Student: The target is a glutaredoxin from Oscillospiraceae: MKATIYGTLICPDCVELKEWLGAHPEKIGWTWVDITESTQNLKDFLAVRDKSHVFDDVRAAGNIGIPCFVMENGQVVLDAEQACTMLDTAQGE

The starting design is a 91-residue minibinder: SLSKKERRRRRKLRRLFRIVRRAFRVLRKMMKDGEISPEKAMLIAKDLKNNMLRYFERSGIPEEEAEVIVREFNDFEDEVERYEAIYLRKR

The two are predicted to dock like this:
């Protein structure tokens, strides 16, 4: 299973995640998308954020919701450990 | 040494500055093109500022250097407020 990761290196949690991915080349199904790199990247992230109910609490708190994980099956998660567990479980099957 | 550690820190700050300014260019373009509202542009800018402040806190970056980037965010937020005031009058 593959996942798209939306984030930016202004966010320290995203920095840690990006460094972790660089140290784990076996996680080749993960694609990093920096939401500050282009208008298209930000637009793609906002389309996910505005549509998904996963962001309800984040929107209420006034937070953007990064890092964000969009799984190949369409599931959206905001927790890296949960996203990693989902990918590992699907791959083990 | 402290000099090598200071040079590494300054390189990280310059990179962070470039990313922050790039983010402003993206937000400004999308706002002016009508692809995001001024309210959404403000929300994103404020959240990025909070993330940057967390980065400074974790990295032990001197207050003087943090103030420079914070000022960049405040200037952008002022820009968004001015745009919102003008744009809403036309609508």
């Amino acid at each position: 299973m593959k996942a798209t990761i939306y984030g930016t290196l202004i966010c320290p949690d995203c920095v840690e995640l990006k460094e972790w991915l660089g140290a784990h080349p076996e996680k080749i199904g993960w694609t990093w998308v920096d939401i500050t790199e282009s208008t298209q990247n930000l637009k793609d992230f906002l389309a996910v954020r505005d549509k998904s109910h996963v962001f309800d609490d984040v929107r209420a708190a006034g937070n953007i919701g990064i890092p964000c994980f969009v799984m190949e099956n369409g599931q959206v998660v905001l927790d890296a450990e949960q996203a990693c567990t989902m990918l590992d479980t699907a791959q083990g099957e | 040494s402290l000099s090598k550690k200071e040079r590494r820190r300054r390189r990280k700050l310059r990179r962070l500055f470039r990313i922050v300014r790039r983010a402003f260019r993206v937000l400004r373009k999308m706002m002016k093109d009508g692809e995001i509202s001024p309210e959404k542009a403000m929300l994103i800018a404020k959240d990025l500022k909070n993330n940057m402040l967390r980065y400074f806190e974790r990295s032990g970056i001197p207050e003087e250097e943090a103030e420079v980037i914070v000022r960049e965010f405040n200037d952008f937020e002022d820009e968004v407020e001015r745009y919102e005031a003008i744009y809403l009058r036309k609508r």

How does it sit on the target?

Tutor: Every structure and outcome here is a computed prediction, with no lab measurement behind it. Two binder helices meet the target. Binder I19, V20, L48, N51 and M52 surround target I10, while binder V26, M30 and I44 gather at target L42. Binder R22 forms a salt bridge with target D34 and hydrogen bonds with target T36, and binder D47 bonds to the backbone of target I64. Binder E35, K40, R54 and R58 add further salt bridges. This design is the current lead, and all substitutions are in the binder.

Student: Would L to T at position 43 and I to L at position 44 disrupt binding?

Tutor: Yes, predicted binding is weaker. In the second helix, binder I44 rests against target L42, L46 and I64, but leucine keeps only L46, and threonine loses position 43's faint contacts. Side-chain shape may matter here, though neither substitution is isolated.

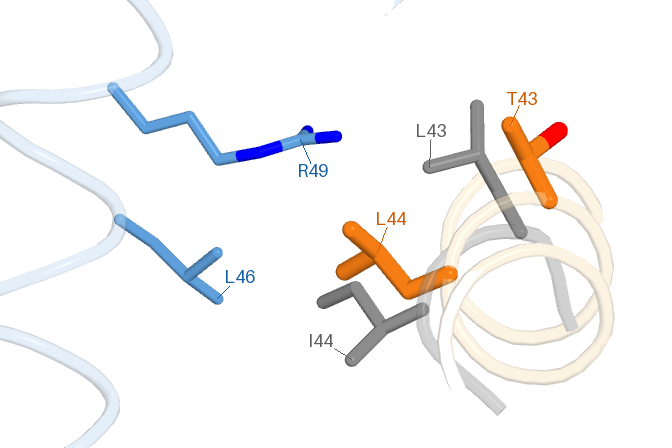
Binder L to T at position 43 and I to L at position 44, old side chains gray and new orange, with target L46 and R49 in blue. These views use one predicted model apiece and draw its polar contacts as dashes; the discussion ignores those that don't recur across predictions.

Student: What is the expected affinity change for V to N at position 26, E to Q at position 35 and L to F at position 48?

Tutor: A decrease. Binder N26, in the first helix, bonds to the backbone of target T36 but leaves target S38 and L42. In the binder's loop, Q35 cannot keep the salt bridge to target K43. These losses seem to outweigh the phenylalanine's wider contacts.

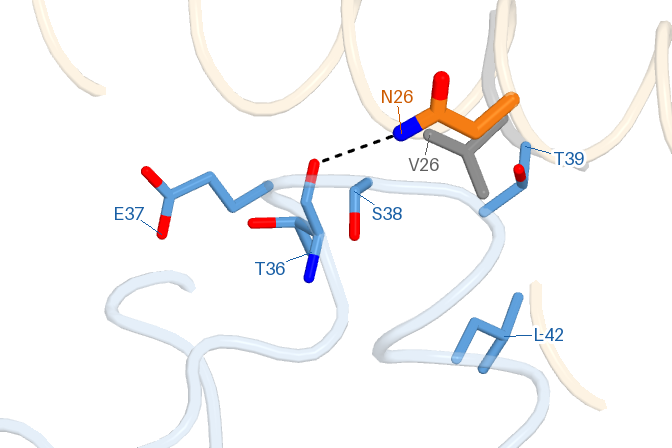
V to N at position 26, with target T36, T39 and L42.

Student: Do L to F at position 16, V to W at position 26 and L to F at position 48 strengthen or weaken the complex?

Tutor: They are predicted to weaken it greatly, leaving no reliable arrangement. The original residues lie by target I10 and L42, where these bulkier rings may not fit together.

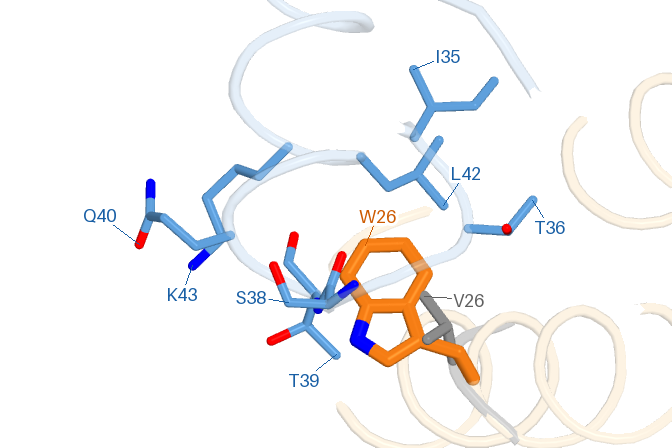
V to W at position 26, overlaid on the current lead's pose, with target T39 and L42.

Student: Could R to H at position 54 and R to M at position 58 cost the binder some grip?

Tutor: Yes, the modelled grip loosens. Both arginines in the second helix pair with target D13, and binder R58 also with target E16. Neither replacement keeps those bridges, suggesting that this acidic patch prefers positive partners.

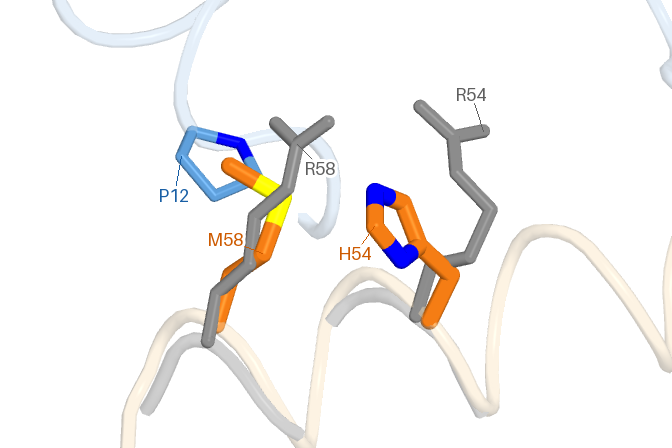
R to H at position 54 and R to M at position 58, with target P12.

Student: Do L to Y at position 16, A to N at position 23 and L to F at position 48 improve affinity?

Tutor: No, predicted affinity drops sharply, and the binder's placement becomes uncertain. Small binder A23 sits against target T36, and binder L48 against target I10, so crowding is plausible.

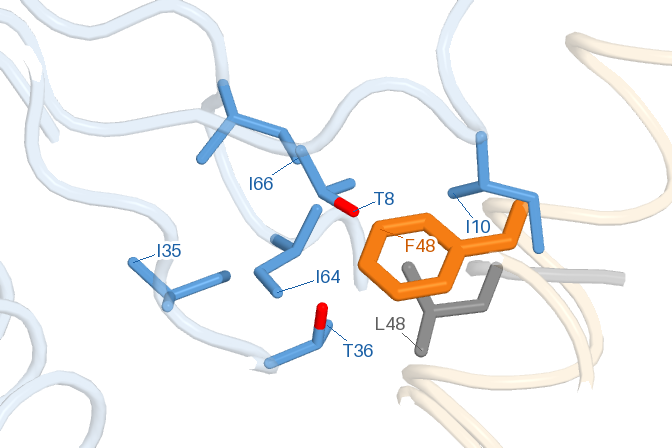
L to F at position 48, with target I10, T36 and I64.

Student: Might the variant with K to N at position 29 and Y to I at position 55 bind more poorly?

Tutor: Yes, much poorer binding is expected. Binder position 29 loses target T39, while isoleucine settles against target I10, which tyrosine only grazed. Binder R22 also loses its bridge to target D34, so part of the damage may be indirect.

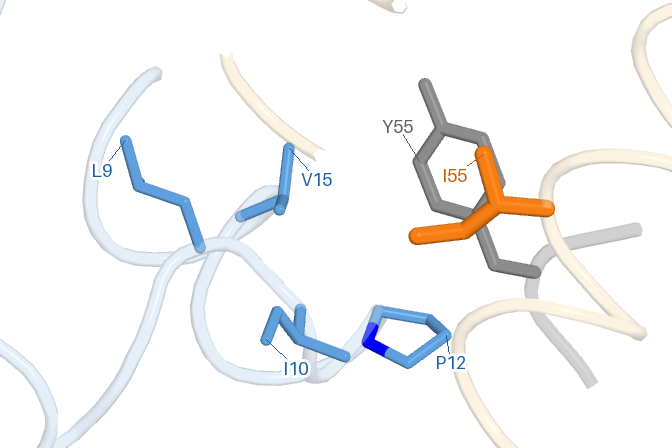
Y to I at position 55, with target I10, P12 and V15.

Student: Would V to S at position 26 and K to Y at position 40 disrupt binding?

Tutor: Yes, severe disruption is predicted. Serine trades valine's packing against target S38, T39 and L42 for a backbone hydrogen bond to target T36. Tyrosine trades a bridge to target D50 for a hydrogen bond to target R49. Binder R22 loses its polar contacts too, and the new bonds apparently cannot compensate.

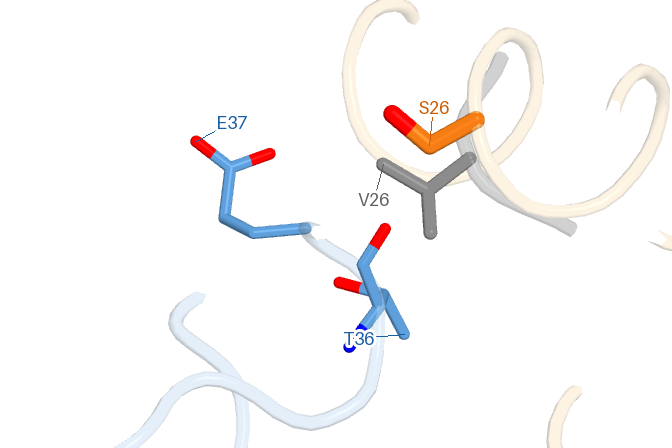
V to S at position 26, with target T36 and E37.

Student: What affinity change is expected from R to Y at position 22 and L to K at position 27?

Tutor: A large decrease, with no dependable model of the complex. Tyrosine cannot reproduce arginine's charge pairing with target D34, and lysine puts a charge near nonpolar target L42. Either could be responsible.

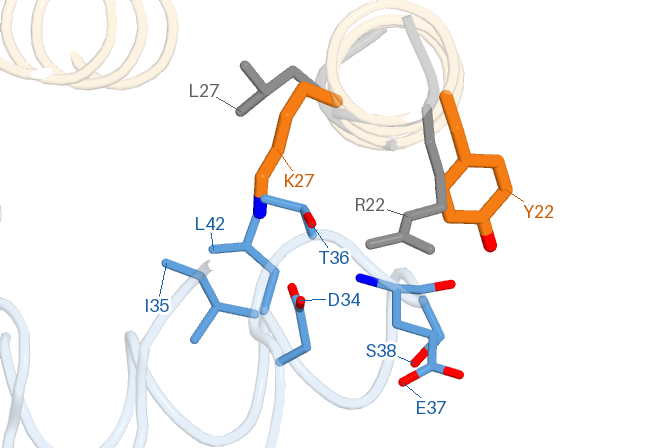
R to Y at position 22 and L to K at position 27, overlaid on the current lead's pose, with target D34, T36 and L42.

Student: Do I to V at position 19, R to Q at position 54 and R to D at position 58 strengthen or weaken the complex?

Tutor: They weaken it greatly in the prediction, which finds no clear docking. Valine offers target I10 less surface, both positive charges go, and aspartate may repel target D13 and E16.

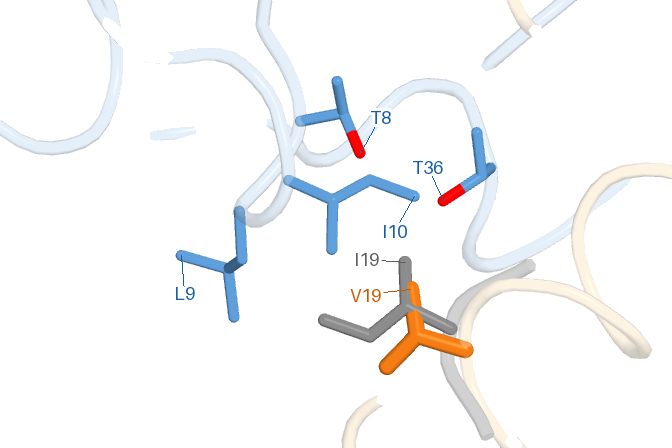
I to V at position 19, with target L9 and I10.

Student: Could L to K at position 48 and N to K at position 51 loosen the grip?

Tutor: Yes, the computed grip is far looser, without a trustworthy placement. Both original residues touch target I10, and burying charges against that hydrophobic side chain is probably costly.

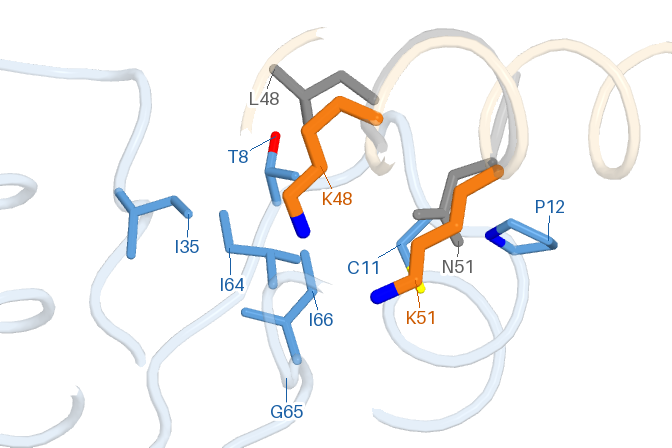
L to K at position 48 and N to K at position 51, overlaid on the current lead's pose, with target C11, P12 and I64.

Student: Does affinity improve with E to R at position 35, R to L at position 54 and R to K at position 58?

Tutor: No, predicted affinity falls steeply, and the binding geometry is unresolved. Binder R35 may repel target K43, formerly its position's salt-bridge partner, and leucine cannot pair with target D13.

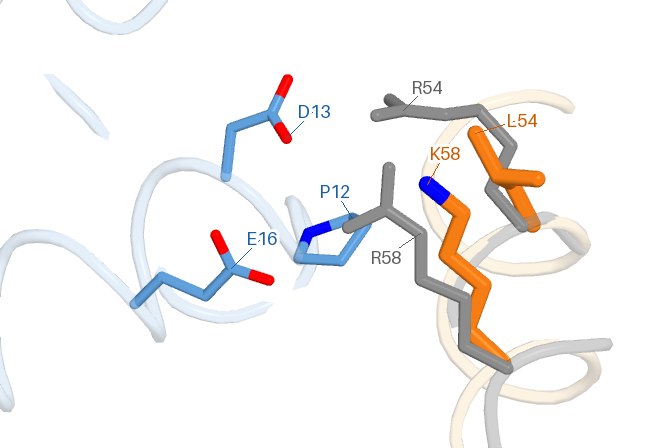
R to L at position 54 and R to K at position 58, overlaid on the current lead's pose, with target P12, D13 and E16.

Student: Might I to V at position 36, K to Q at position 40 and N to D at position 51 give poorer binding?

Tutor: Yes, poorer binding is expected. Binder position 36 stays marginal, but position 40 loses its packing with target L46 and its bridge to target D50. Aspartate keeps asparagine's contacts with target I10, C11 and P12, though its charge may suit that largely nonpolar patch badly.

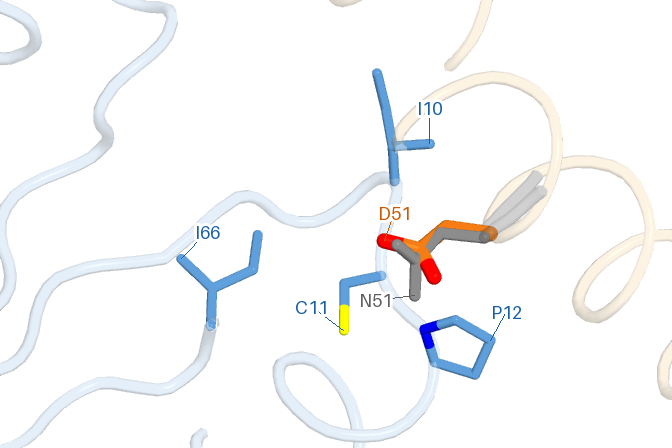
N to D at position 51, with target I10, C11 and P12.

Student: Would V to T at position 26, E to F at position 35 and N to Q at position 51 disrupt binding?

Tutor: Yes, modelled binding suffers greatly. Threonine retains target T39 and L42, but phenylalanine cannot bridge to target K43, and glutamine only skims target I10, C11 and P12. Binder R54 also loses target P12 and D13, so several losses may add up.

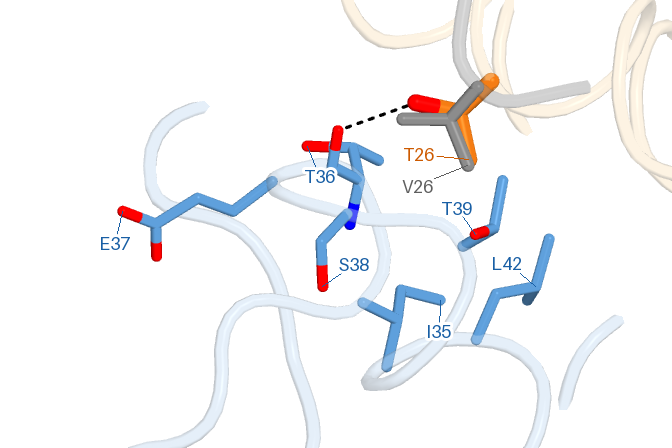
V to T at position 26, with target T36, T39 and L42.

Student: What is the expected affinity change for E to S at position 35 and N to I at position 51?

Tutor: A large decrease. The salt bridge to target K43 becomes a hydrogen bond. Isoleucine leaves target I10, C11 and P12 for target I64, and binder V20 and L48 lose target I10. Hydrophobicity alone seems insufficient at position 51.

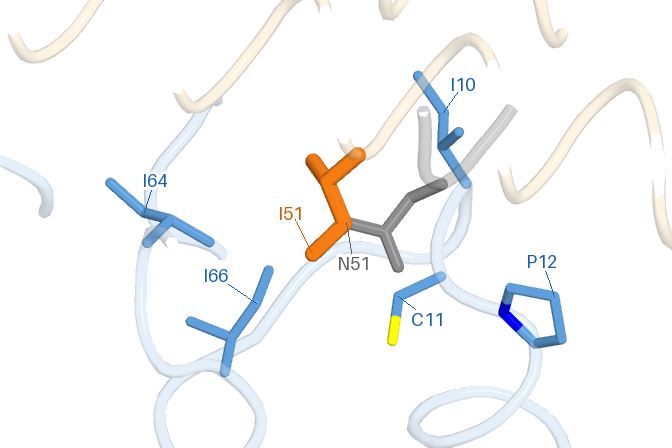
N to I at position 51, with target I10, P12 and I64.

Student: Do L to H at position 16, I to H at position 44 and M to H at position 52 strengthen or weaken the complex?

Tutor: They are predicted to weaken it greatly, and no convincing fit emerges. Polar histidines probably make poor replacements for binder I44 against target L42, L46 and I64, and for binder M52 against target I10.

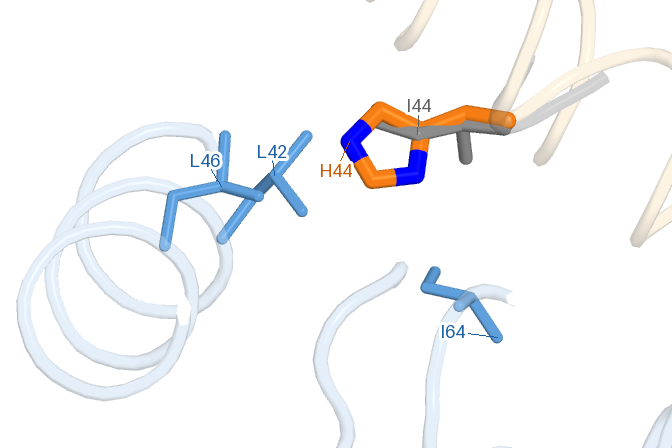
I to H at position 44, overlaid on the current lead's pose, with target L42, L46 and I64.

Student: Could N to F at position 51 and Y to W at position 55 cost some grip?

Tutor: No, the predicted grip tightens, and this variant becomes the current lead. Phenylalanine keeps target I10, C11 and P12 and adds target I66. Where tyrosine made only glancing contact, tryptophan lies against target P12 and V15 and hydrogen bonds to the backbone of target I10. The rings plausibly cover this nonpolar surface well enough to offset binder R58 losing its bridge to target D13, but neither can be credited alone.

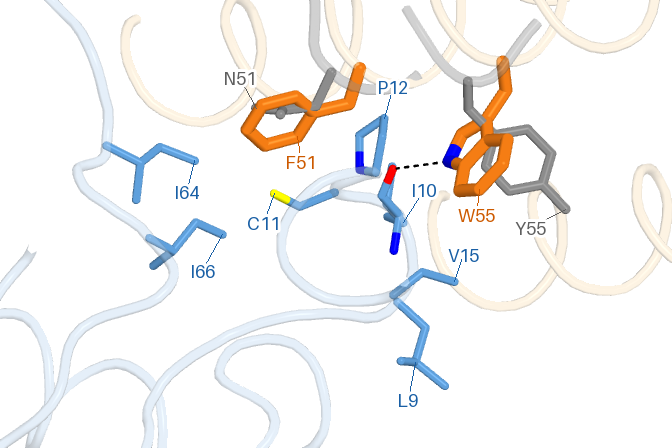
N to F at position 51 and Y to W at position 55, with target I10, P12, V15 and I66.

Student: Do E to D at position 35, K to I at position 40 and L to M at position 43 improve the current lead's affinity?

Tutor: Yes, predicted affinity improves, and these join binder F51 and W55 in the current lead. Aspartate preserves the bridge to target K43. Flexible methionine keeps target G62 and N63 and reaches target I64, while binder D47 gains a hydrogen bond to target N63. Isoleucine only brushes target L46 and gives up the bridge to target D50, which appears dispensable in this combination.

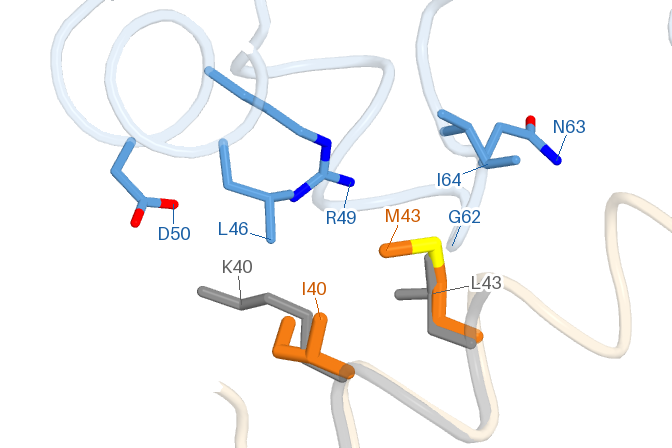
L to M at position 43 and K to I at position 40, with target L46, D50, N63 and I64.

Student: Might the variant with V to N at position 26, M to D at position 43 and D to I at position 47 bind more poorly?

Tutor: Yes, far poorer binding is expected. Asparagine again leaves target L42, aspartate loses methionine's contacts, and isoleucine gives up the hydrogen bonds to target N63 and I64. Binder R22 also loses its bridge to target D34.

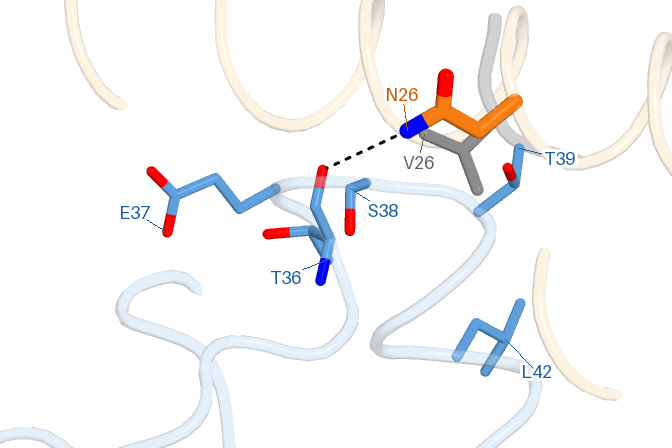
V to N at position 26, with target T36, S38, T39 and L42.

Student: Which design is best overall?

Tutor: The one carrying D35, I40, M43, F51 and W55, with a confidently modelled interface and far better predicted binding than the start: SLSKKERRRRRKLRRLFRIVRRAFRVLRKMMKDGDISPEIAMMIAKDLKNFMLRWFERSGIPEEEAEVIVREFNDFEDEVERYEAIYLRKR

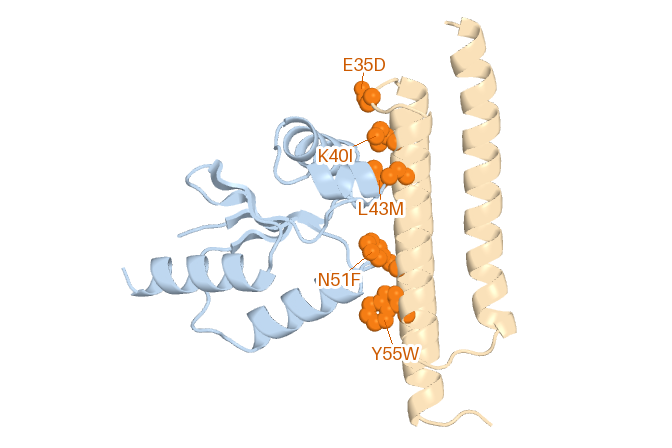
The whole final complex, target pale blue and binder pale orange, with side chains that differ from the start as orange spheres.

Student: What does this target want from a binder?

Tutor: Because substitutions come in groups, preferences at single positions are inferences. The predictions favor nonpolar cover around target I10, from binder I19, V20, L48 and M52, extended over target P12 by aromatic F51 and W55. They also favor binder V26, M30 and I44 against target L42, and binder M43 beside target I64.

Among polar contacts, they favor binder R22 at target D34 and T36, binder D47 at target N63 and I64, an acid at position 35 facing target K43, and arginines at positions 54 and 58 near target D13 and E16. They argue against charges beside target I10, polar or very bulky residues at position 26, phenylalanine at position 48, and trading snug packing for an extra hydrogen bond.